# Computed binding of a nanobody to an SRPBCC family protein from Hoeflea

The target is an SRPBCC family protein from Hoeflea, and the sequence used may be one domain of it.

Target sequence: MGSRNDAPRPSLKVFVNAAPVAVFSVLSDMENRASFLSSVRRVIKVQPLPVEAGTSVREKRAIGTVFSRSFRIVEYRPPDYIAFSQRWLGLPIRLEITLRDERGGTLVTAHVASYPMAALRPIVRLIAAHWLRQWENDLSDIKRHVEPRANPAWREKLQDRQSSGPSGGSRRPSK

Starting nanobody: DVQLQASGGGSVQAGGSLRLSCVASQNIDDFVWMGWYRQVPGSQRERVALISKGYTLYAGSVEGRFTISRDNAKNSIYLQMNNLKPEDSAVYYCRAEGRSGYWGQGTQVTVSS

The predicted pose of the binder on its target:
Amino acid sequence: MGSRNDAPRPSLKVFVNAAPVAVFSVLSDMENRASFLSSVRRVIKVQPLPVEAGTSVREKRAIGTVFSRSFRIVEYRPPDYIAFSQRWLGLPIRLEITLRDERGGTLVTAHVASYPMAALRPIVRLIAAHWLRQWENDLSDIKRHVEPRANPAWREKLQDRQSSGPSGGSRRPSK
Amino acid sequence: DVQLQASGGGSVQAGGSLRLSCVASQNIDDFVWMGWYRQVPGSQRERVALISKGYTLYAGSVEGRFTISRDNAKNSIYLQMNNLKPEDSAVYYCRAEGRSGYWGQGTQVTVSS
């Protein structure tokens, strides 16, 4: 039985100005990660699809390594909770992401779960700090991707281009 | 148990349009989201578009050409597909995401060059 007196788990929080369902739908879009995450060069395999608990993702990262990496979704509860497991130096480490509706936007909280083997907790904390730094960059990319697409003005601009084509806009005088 | 009835597929020439419909057996506000997926034989299903109350999302390959919409009174969602290309040819499936995921029957879309 784990101790309730463990040190606080490493975490990060990011606010995204979009509803939780919008944020979750991008966060869970595993096969298209390379299109919105600057850290991902290519997604190699996602199995099984559609995304669910048990889905594994293999991808090539863009920065800091030539190696592919794999992780697995261990919990999948749209629109407010998803959890991942990834091996780091052979250690399976769990990261949990919670999405909470806050005043029309989403507070995204990512944290690394407590590691059951106490002797490994110091090294797991160092790995967690590194992993959460990667997630901070990824969540920033997700925020940049989702916020315009959740904006009604952006949808209206897209519809205008669809109906009128790519012709140049008319000028409007200042009032 | 939720039933989803998809329709509206067919054959069109490149540059043409089609509108897919999906009727749910219950109020669509009960779902977290609904969406359209497509599958070419031998490939995995891929997400094309999804919709929830006040939010839509599209795959990059269809952004600007496809429009998803919903009609709560008819418990339905729609996919308007404009400027269709041969690579849009696939079986299209409607999905509702809630406590479980539900699938509709596929409807074939074929775009000839």
């Amino acid at each position: 039985m784990g101790s309730r007196n463990d040190a606080p788990r490493p975490s990060l929080k990011v606010f995204v100005n979009a509803a939780p369902v919008a944020v979750f739908s991008v966060l869970s879009d595993m096969e298209n990660r390379a299109s919105f995450l600057s850290s991902v060069r290519r997604v190699i395999k996602v199995q099984p699809l559609p995304v669910e608990a048990g889905t594994s993702v293999r991808e090539k990262r863009a920065i800091g390594t030539v190696f592919s990496r794999s992780f697995r979704i261990v919990e999948y509860r749209p629109p407010d909770y998803i959890a991942f497991s990834q091996r780091w130096l052979g250690l399976p480490i769990r990261l949990e992401i919670t999405l909470r509706d806050e005043r029309g936007g989403t507070l995204v909280t990512a944290h690394v779960a407590s590691y059951p083997m106490a002797a490994l907790r110091p090294i797991v904390r160092l790995i967690a700090a590194h992993w959460l730094r990667q997630w901070e960059n990824d969540l920033s990319d997700i925020k940049r991707h989702v916020e315009p697409r959740a904006n009604p003005a952006w949808r209206e601009k897209l519809q205008d281009r669809q109906s009128s084509g790519p012709s140049g806009g008319s000028r409007r005088p200042s009032k | 148990d939720v039933q989803l009835q998809a329709s509206g597929g067919g054959s069109v020439q490149a540059g043409g349009s089609l509108r897919l419909s999906c009727v749910a057996s219950q109020n669509i506000d009960d779902f977290v989201w609904m969406g359209w997926y497509r599958q070419v034989p031998g490939s995995q299903r891929e997400r094309v578009a999804l919709i929830s109350k006040g939010y839509t999302l599209y795959a990059g390959s269809v952004e600007g050409r496809f429009t998803i919409s919903r009609d709560n009174a008819k418990n339905s969602i729609y996919l308007q597909m404009n400027n269709l290309k041969p690579e849009d040819s696939a079986v299209y499936y409607c999905r509702a995401e809630g406590r479980s995921g539900y699938w509709g029957q596929g409807t074939q879309v074929t775009v000839s060059s």

Every structure and every binding effect described here is computed, not measured, and any of them may be mistaken; residues are numbered sequentially along each chain shown.

## CDR2: positions 52 and 58

The first candidate carries S52A/Y58F, two mutations in the binder's CDR2. Predicted binding is stronger, and both mutations are carried forward into the working design. S52 only grazes the target's V21, whereas A52 makes a steady contact with it. Neither Y58 nor F58 holds a lasting contact. Elsewhere, the binder's Y55 gains an H-bond to the target's S25. Alanine's nonpolar side chain probably suits V21 better than serine's hydroxyl does, but the two mutations are not tested apart.

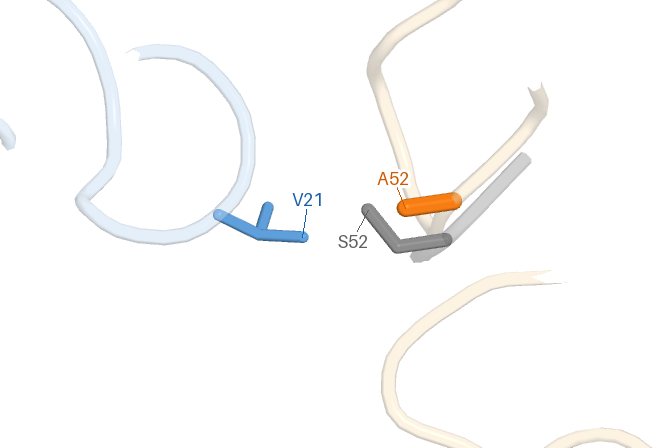
Close-up of S52A, with the old side chain in gray, the new one in orange and the target's V21 in blue. In every panel, a dashed line is a polar contact in that particular model; the text goes by what most predictions agree on, which may be fewer bonds.

## CDR1 and CDR3: positions 33 and 95

W33F, in CDR1, is predicted to diminish binding, so the working design keeps W33. The tryptophan lies against the target's V21, F24, S25 and P78, and the phenylalanine keeps only V21. The binder also settles into a shifted pose, in which L57 gains R149 but L50 loses its packing on S25 and Y55 loses its H-bond to the same residue. The smaller ring probably covers too little of this surface to replace the tryptophan.

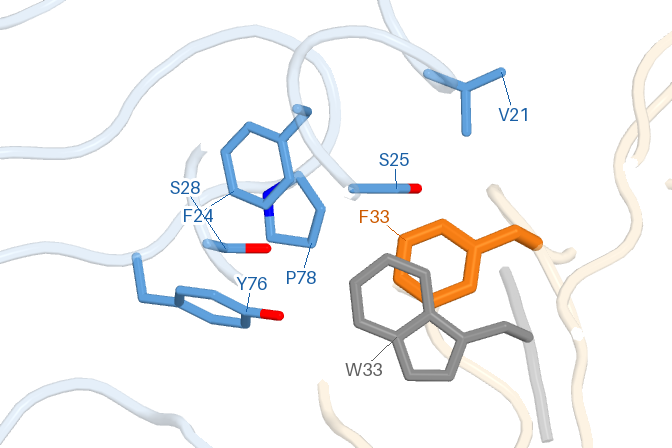
Close-up of W33F, with the target's V21, F24, S25, S28, Y76 and P78.

With R95H, in CDR3, predicted binding is much weaker, and the mutation is dropped. In the working design, R95 packs against P50, in a loop of the target. With H95 the model finds no placement it can trust, so there is no new contact to compare with the old one. Histidine is shorter than arginine and may not reach the proline as well.

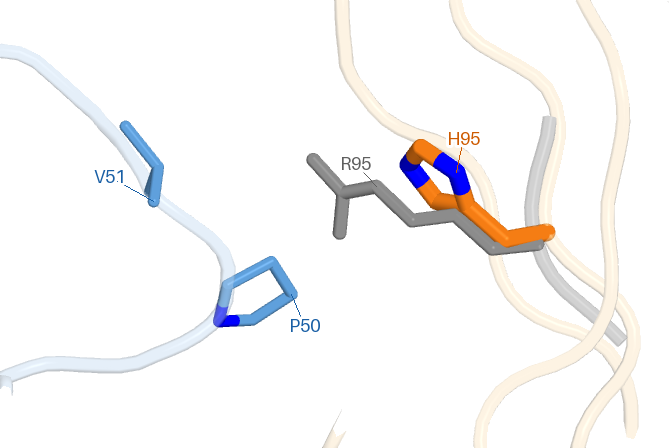
Close-up of R95H, with the target's P50 and V51.

W33Q returns to CDR1 and is predicted to diminish binding severely; W33 stays. The tryptophan's contacts with V21, F24, S25 and P78 have no reliable counterpart, because the glutamine candidate yields no dependable pose. A plausible reason is that glutamine's polar side chain is a poor substitute for a large aromatic one against the nonpolar V21, F24 and P78.

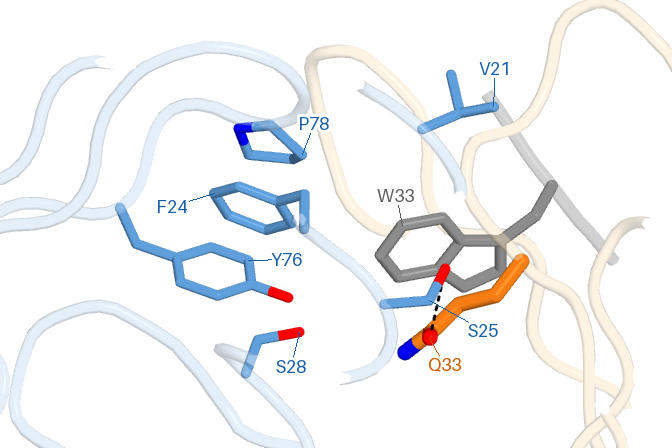
Close-up of W33Q, with the target's V21, F24, S25, S28, Y76 and P78.

## CDR2 with CDR3: positions 55, 57, 95 and 97

The candidate Y55I/L57S/R95K combines two CDR2 mutations with one in CDR3. Its predicted binding is far weaker, and the working design is unchanged. Before the mutations, Y55 packs on the target's A22 and A150 and H-bonds to S25, L57 rests on S25, and R95 covers P50. No trustworthy pose shows what replaces these contacts. Three contact positions change at once, so the loss cannot be assigned to any one of them.

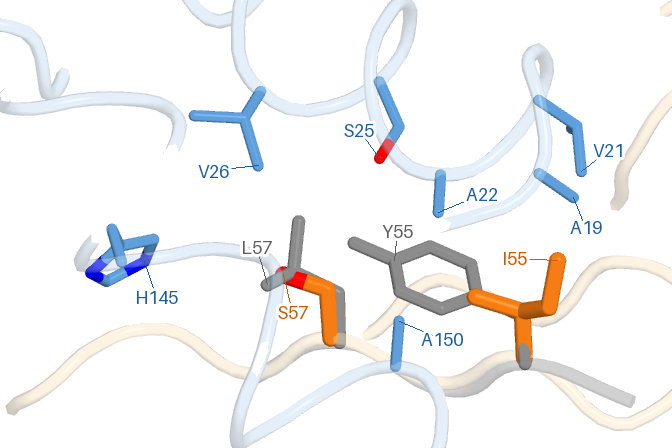
Close-up of Y55I and L57S, laid onto the earlier design's pose, with the target's A19, V21, A22, S25, V26, H145 and A150.

L57V changes one CDR2 side chain, and predicted binding is weaker, so L57 remains. Leucine packs on S25, while valine turns up against R149 in a shifted pose. W33 loses its contact with V21 along the way. Valine is nonpolar too, but shorter and bulkier close to the backbone, a difference in shape that may be enough to disturb the fit.

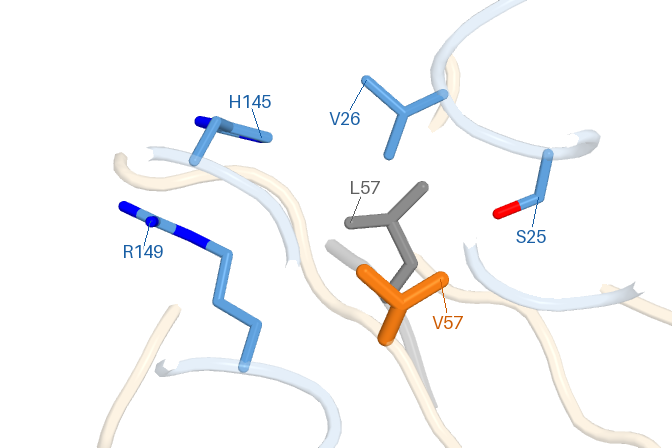
Close-up of L57V, with the target's S25, V26, H145 and R149.

R95G/E97P alters two CDR3 positions and is predicted to diminish binding by a wide margin; neither mutation is kept. R95 sits on P50 and E97 on P78, both prolines in target loops. The altered loop has no confident placement, so the fate of those contacts is unknown. Glycine has no side chain with which to cover P50, which may contribute, but the pair is tested only together.

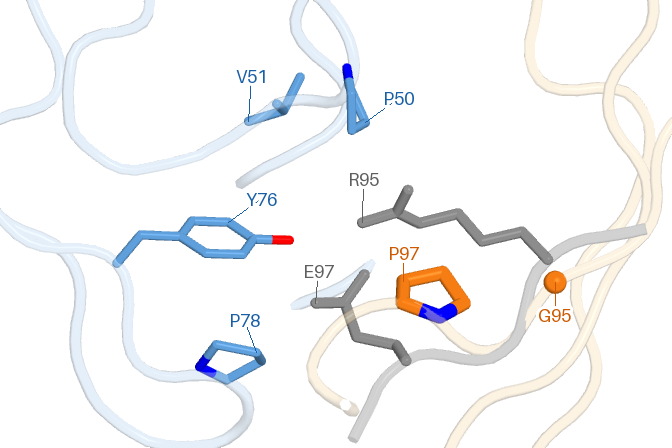
Close-up of R95G and E97P, laid onto the earlier design's pose, with the target's P50, V51, Y76 and P78.

L57I/E97N touches CDR2 and CDR3 together. Here too predicted binding is far weaker, and the working design stands. L57 contacts S25 and E97 contacts P78 beforehand; afterwards the model commits to no pose. Isoleucine, like valine, is bulky near the backbone, and asparagine gives up the glutamate's negative charge. Either change could matter, and this candidate does not separate them.

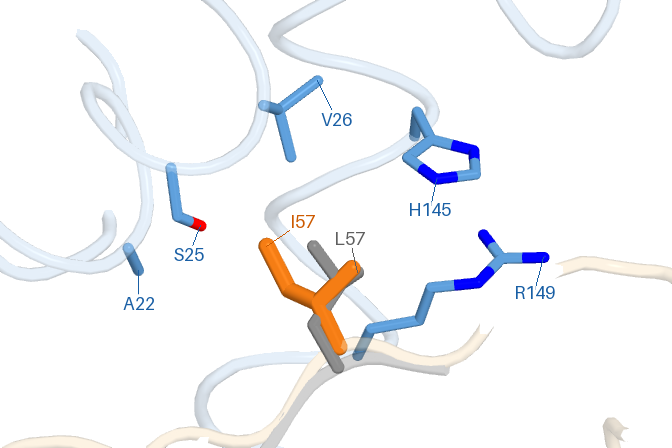
Close-up of L57I, laid onto the earlier design's pose, with the target's A22, S25, V26, H145 and R149.

## CDR2 and its tip: positions 50 and 53 to 56, with position 33

Y55G, in CDR2, leaves predicted binding about the same, and Y55 is retained. The tyrosine's packing on A22 and A150 and its H-bond to S25 disappear; G55 merely brushes N151 and W154. The pose shifts, and other contacts form: the backbones of R45 and G54 H-bond to the target's N32 and W154, and R47 packs on V26. In exchange, Q44 loses L49 and L50 loses S25. These gains may offset the missing ring.

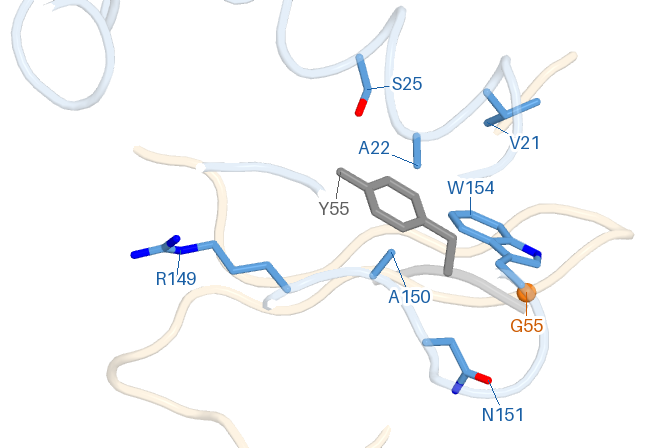
Close-up of Y55G, with the target's V21, A22, S25, R149, A150, N151 and W154.

G54P, at the neighboring CDR2 position, is predicted to diminish binding drastically, and G54 stays. The glycine has only a fleeting contact with A150, so little direct packing is at stake. The proline candidate has no reliable pose, and the contacts therefore do not explain the drop. Proline is bulkier and more rigid than glycine, which may upset the shape of the loop.

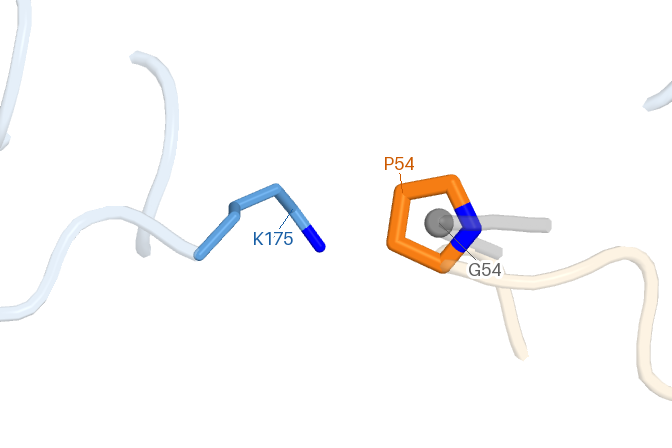
Close-up of G54P, laid onto the earlier design's pose, with the target's K175.

With L50D, also in CDR2, predicted binding is much weaker, and L50 is kept. The leucine packs on the target's S25, and no trustworthy placement emerges for the aspartate. L50 lies where the binder meets the target's helix, and a charged group there probably pays a cost for being shielded from water that a nonpolar side chain avoids.

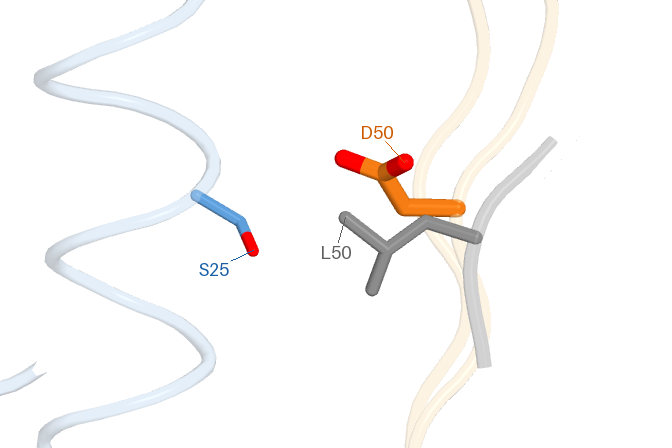
Close-up of L50D, with the target's S25.

W33T/G54I/T56K spans CDR1 and CDR2. Predicted binding is far weaker, and all three mutations are set aside. W33 has broad contacts with V21, F24, S25 and P78, while G54 and T56 only skim A150 and R149. No confident pose shows what follows. The lysine brings a positive charge close to the positively charged R149, a possible source of repulsion, but the candidate cannot tell that apart from the other two changes.

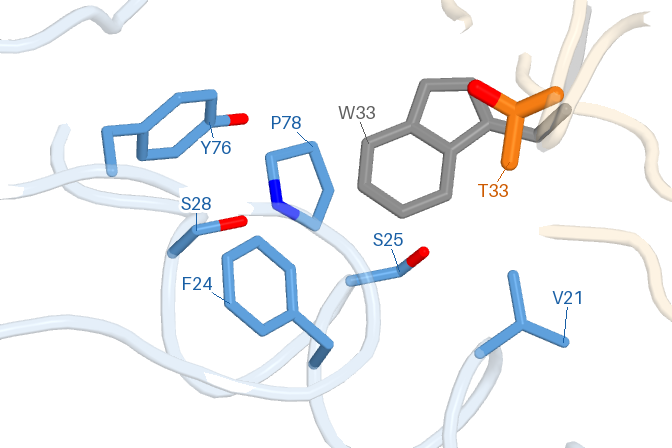
Close-up of W33T, with the target's V21, F24, S25, S28, Y76 and P78.

Y55F removes a single hydroxyl from CDR2. The mutation is predicted to boost binding, and F55 joins the working design. Y55 packs on A22 and A150 and H-bonds to S25. F55 gives up that H-bond, keeps both alanines and adds packing on R149. The likely reason is that a fully nonpolar ring is better suited to this contact, enough to outweigh the lost H-bond.

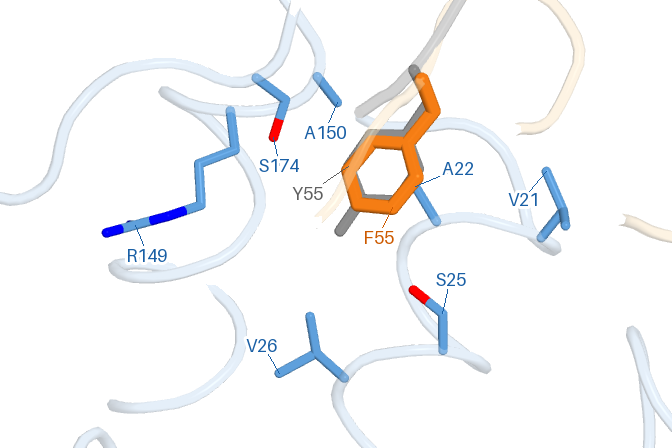
Close-up of Y55F, with the target's V21, A22, S25, V26, R149, A150 and S174.

## CDR1 and CDR2 together: positions 32, 33, 50 and 53 to 57

V32P, in CDR1, is predicted to diminish binding, so V32 remains. Valine packs on two target loop residues, P78 and P79, and proline holds only P78. Farther away, F55 loses its packing on R149, and the binder's R99 comes close to the target's R77. Those two positive charges should repel each other, which may add to the cost of the lost packing.

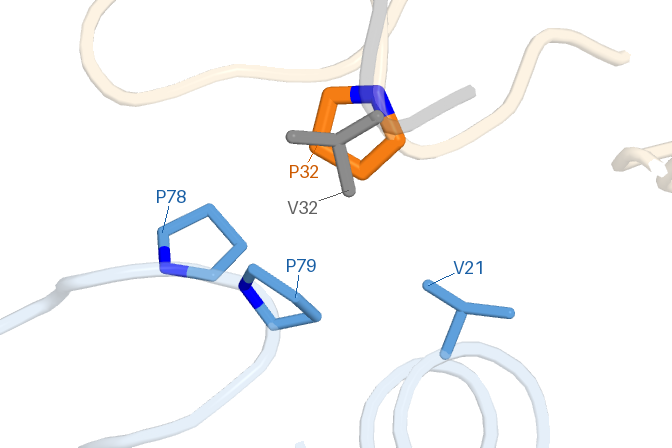
Close-up of V32P, with the target's V21, P78 and P79.

L57S, now tested alone, gives weaker predicted binding, and L57 is kept. Leucine packs on S25 and V26, whereas serine has no steady contact with the target at all. The binder's Q44 also loses its H-bond to the backbone of V46. Serine is both smaller and more polar than leucine, so it probably leaves the nonpolar V26 poorly covered.

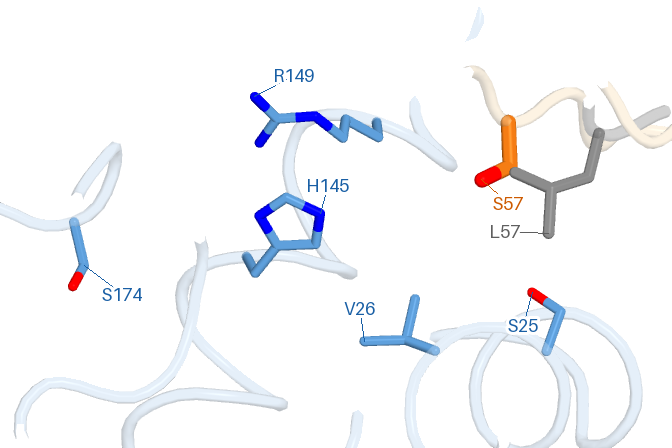
Close-up of L57S, with the target's S25, V26, H145, R149 and S174.

The candidate L50Q/F55L/T56I rebuilds much of CDR2, and its predicted binding is weaker; the working design does not change. Q50 replaces leucine's packing on S25 with an H-bond to the same residue. L55 touches A22, R149 and A150, just as F55 does. I56 loses the slight contact that T56 has with R149. An H-bond in place of nonpolar packing may be a poor trade at position 50, but the mutations are not separated.

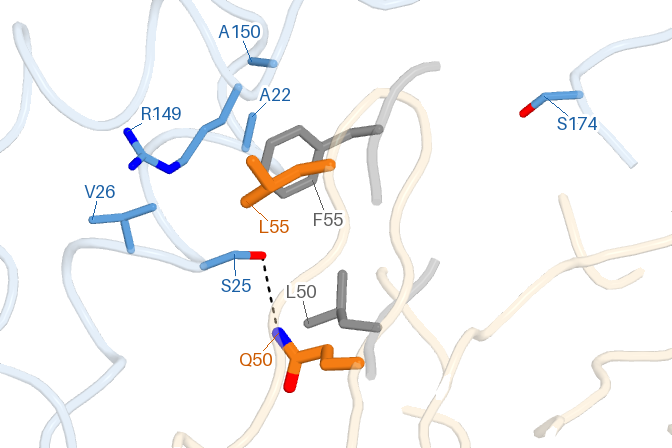
Close-up of L50Q and F55L, with the target's A22, S25, V26, R149, A150 and S174.

L57A produces no real change in predicted binding, and L57 is retained. The alanine only grazes S25, where leucine packs on both S25 and V26. F55 gains S25 but loses R149 and A150, and L50 lets go of S25. On contacts alone a drop would be expected, so they do not explain this result. Alanine is at least small and nonpolar, which may make it easier to accommodate than serine.

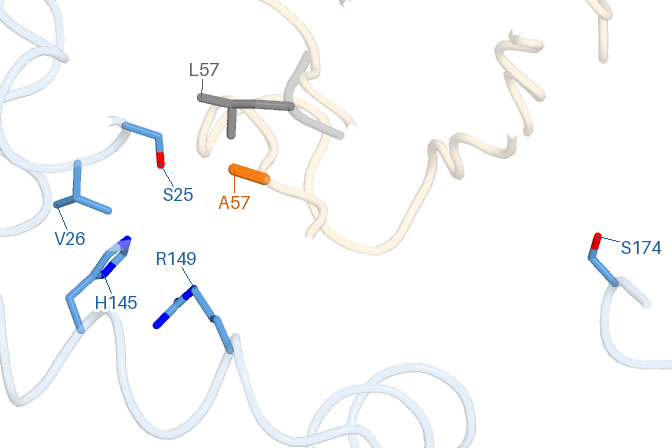
Close-up of L57A, with the target's S25, V26, H145, R149 and S174.

W33T/K53D/G54D joins one CDR1 mutation to two in CDR2. Predicted binding is stronger, and all three mutations enter the working design. T33 lightly touches V21 and S25, far less than W33 does with V21, F24, S25 and P78. Neither K53 nor D53 has a steady contact, and D54 loses G54's faint touch on A150. Direct contacts thus do not account for the gain. One possibility is longer-range attraction, since the two new negative charges lie in a loop that works close to the positively charged R149. No variant isolates any of the three.

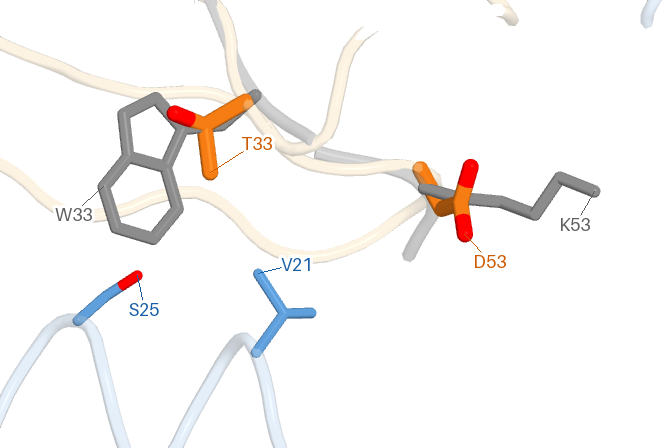
Close-up of W33T and K53D, with the old binder laid onto the new pose and the target's V21 and S25.

## The assembled interface

The best design overall is this working design, which carries W33T, S52A, K53D, G54D, Y55F and Y58F. Its predicted binding is far stronger than that of the starting nanobody, though the model is only moderately confident in the interface.

Final design: DVQLQASGGGSVQAGGSLRLSCVASQNIDDFVTMGWYRQVPGSQRERVALIADDFTLFAGSVEGRFTISRDNAKNSIYLQMNNLKPEDSAVYYCRAEGRSGYWGQGTQVTVSS

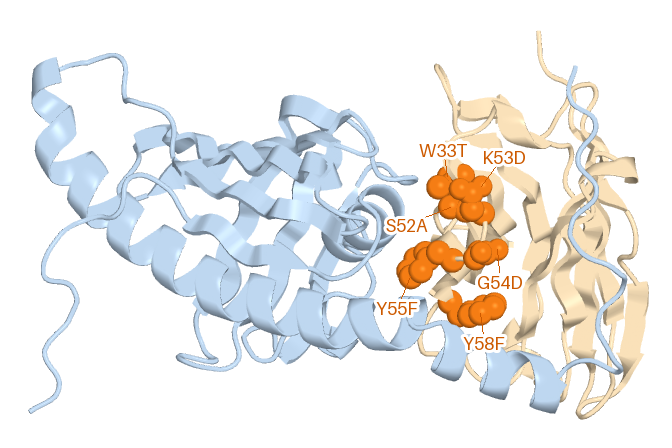
The whole final complex, with the target in pale blue, the binder in pale orange and the side chains that differ from the start as orange spheres.

## What this target wants from a binder

The predictions favor a compact, nonpolar CDR2 against the target's helical residues V21, A22, S25, V26 and A150. Position 50 is best left as leucine: aspartate is much worse, and glutamine appears only in a weaker combination. Alanine at 52 packs on V21, though its benefit is known only alongside Y58F. At 55 phenylalanine is preferred to tyrosine; glycine matches tyrosine only by way of a shifted pose, and isoleucine and leucine are tried only in losing combinations. Position 57 accepts leucine or alanine, while valine and serine each weaken predicted binding.

Around this patch, charge and loop shape seem to matter. Proline at 54 is strongly disfavored, yet aspartate there belongs to a successful trio with D53 and T33. That trio also limits what can be said about position 33. Phenylalanine and glutamine are worse than tryptophan in the earlier setting, but threonine works with the two aspartates and fails with I54 and K56. In CDR1, V32 is favored over proline.

The framework does much of the remaining work in the final model, although none of these positions is varied. The side chain of Q44 H-bonds to the backbone of V46 and L49, R47 forms a salt bridge with D29, E63 pairs with R149, and Y37 and W103 pack on P50. These call for a polar side chain, a positive charge, a negative charge and aromatic rings, respectively. E46 sits near the target's E31, a clash of like charges that remains unresolved.

CDR3 is less certain. R95H is strongly disfavored, and every combination that changes R95 or E97 fares badly, yet neither residue is among the main contacts of the final model. The cautious course is to leave both alone, to keep charged groups away from position 50, and to avoid adding positive charge near R149.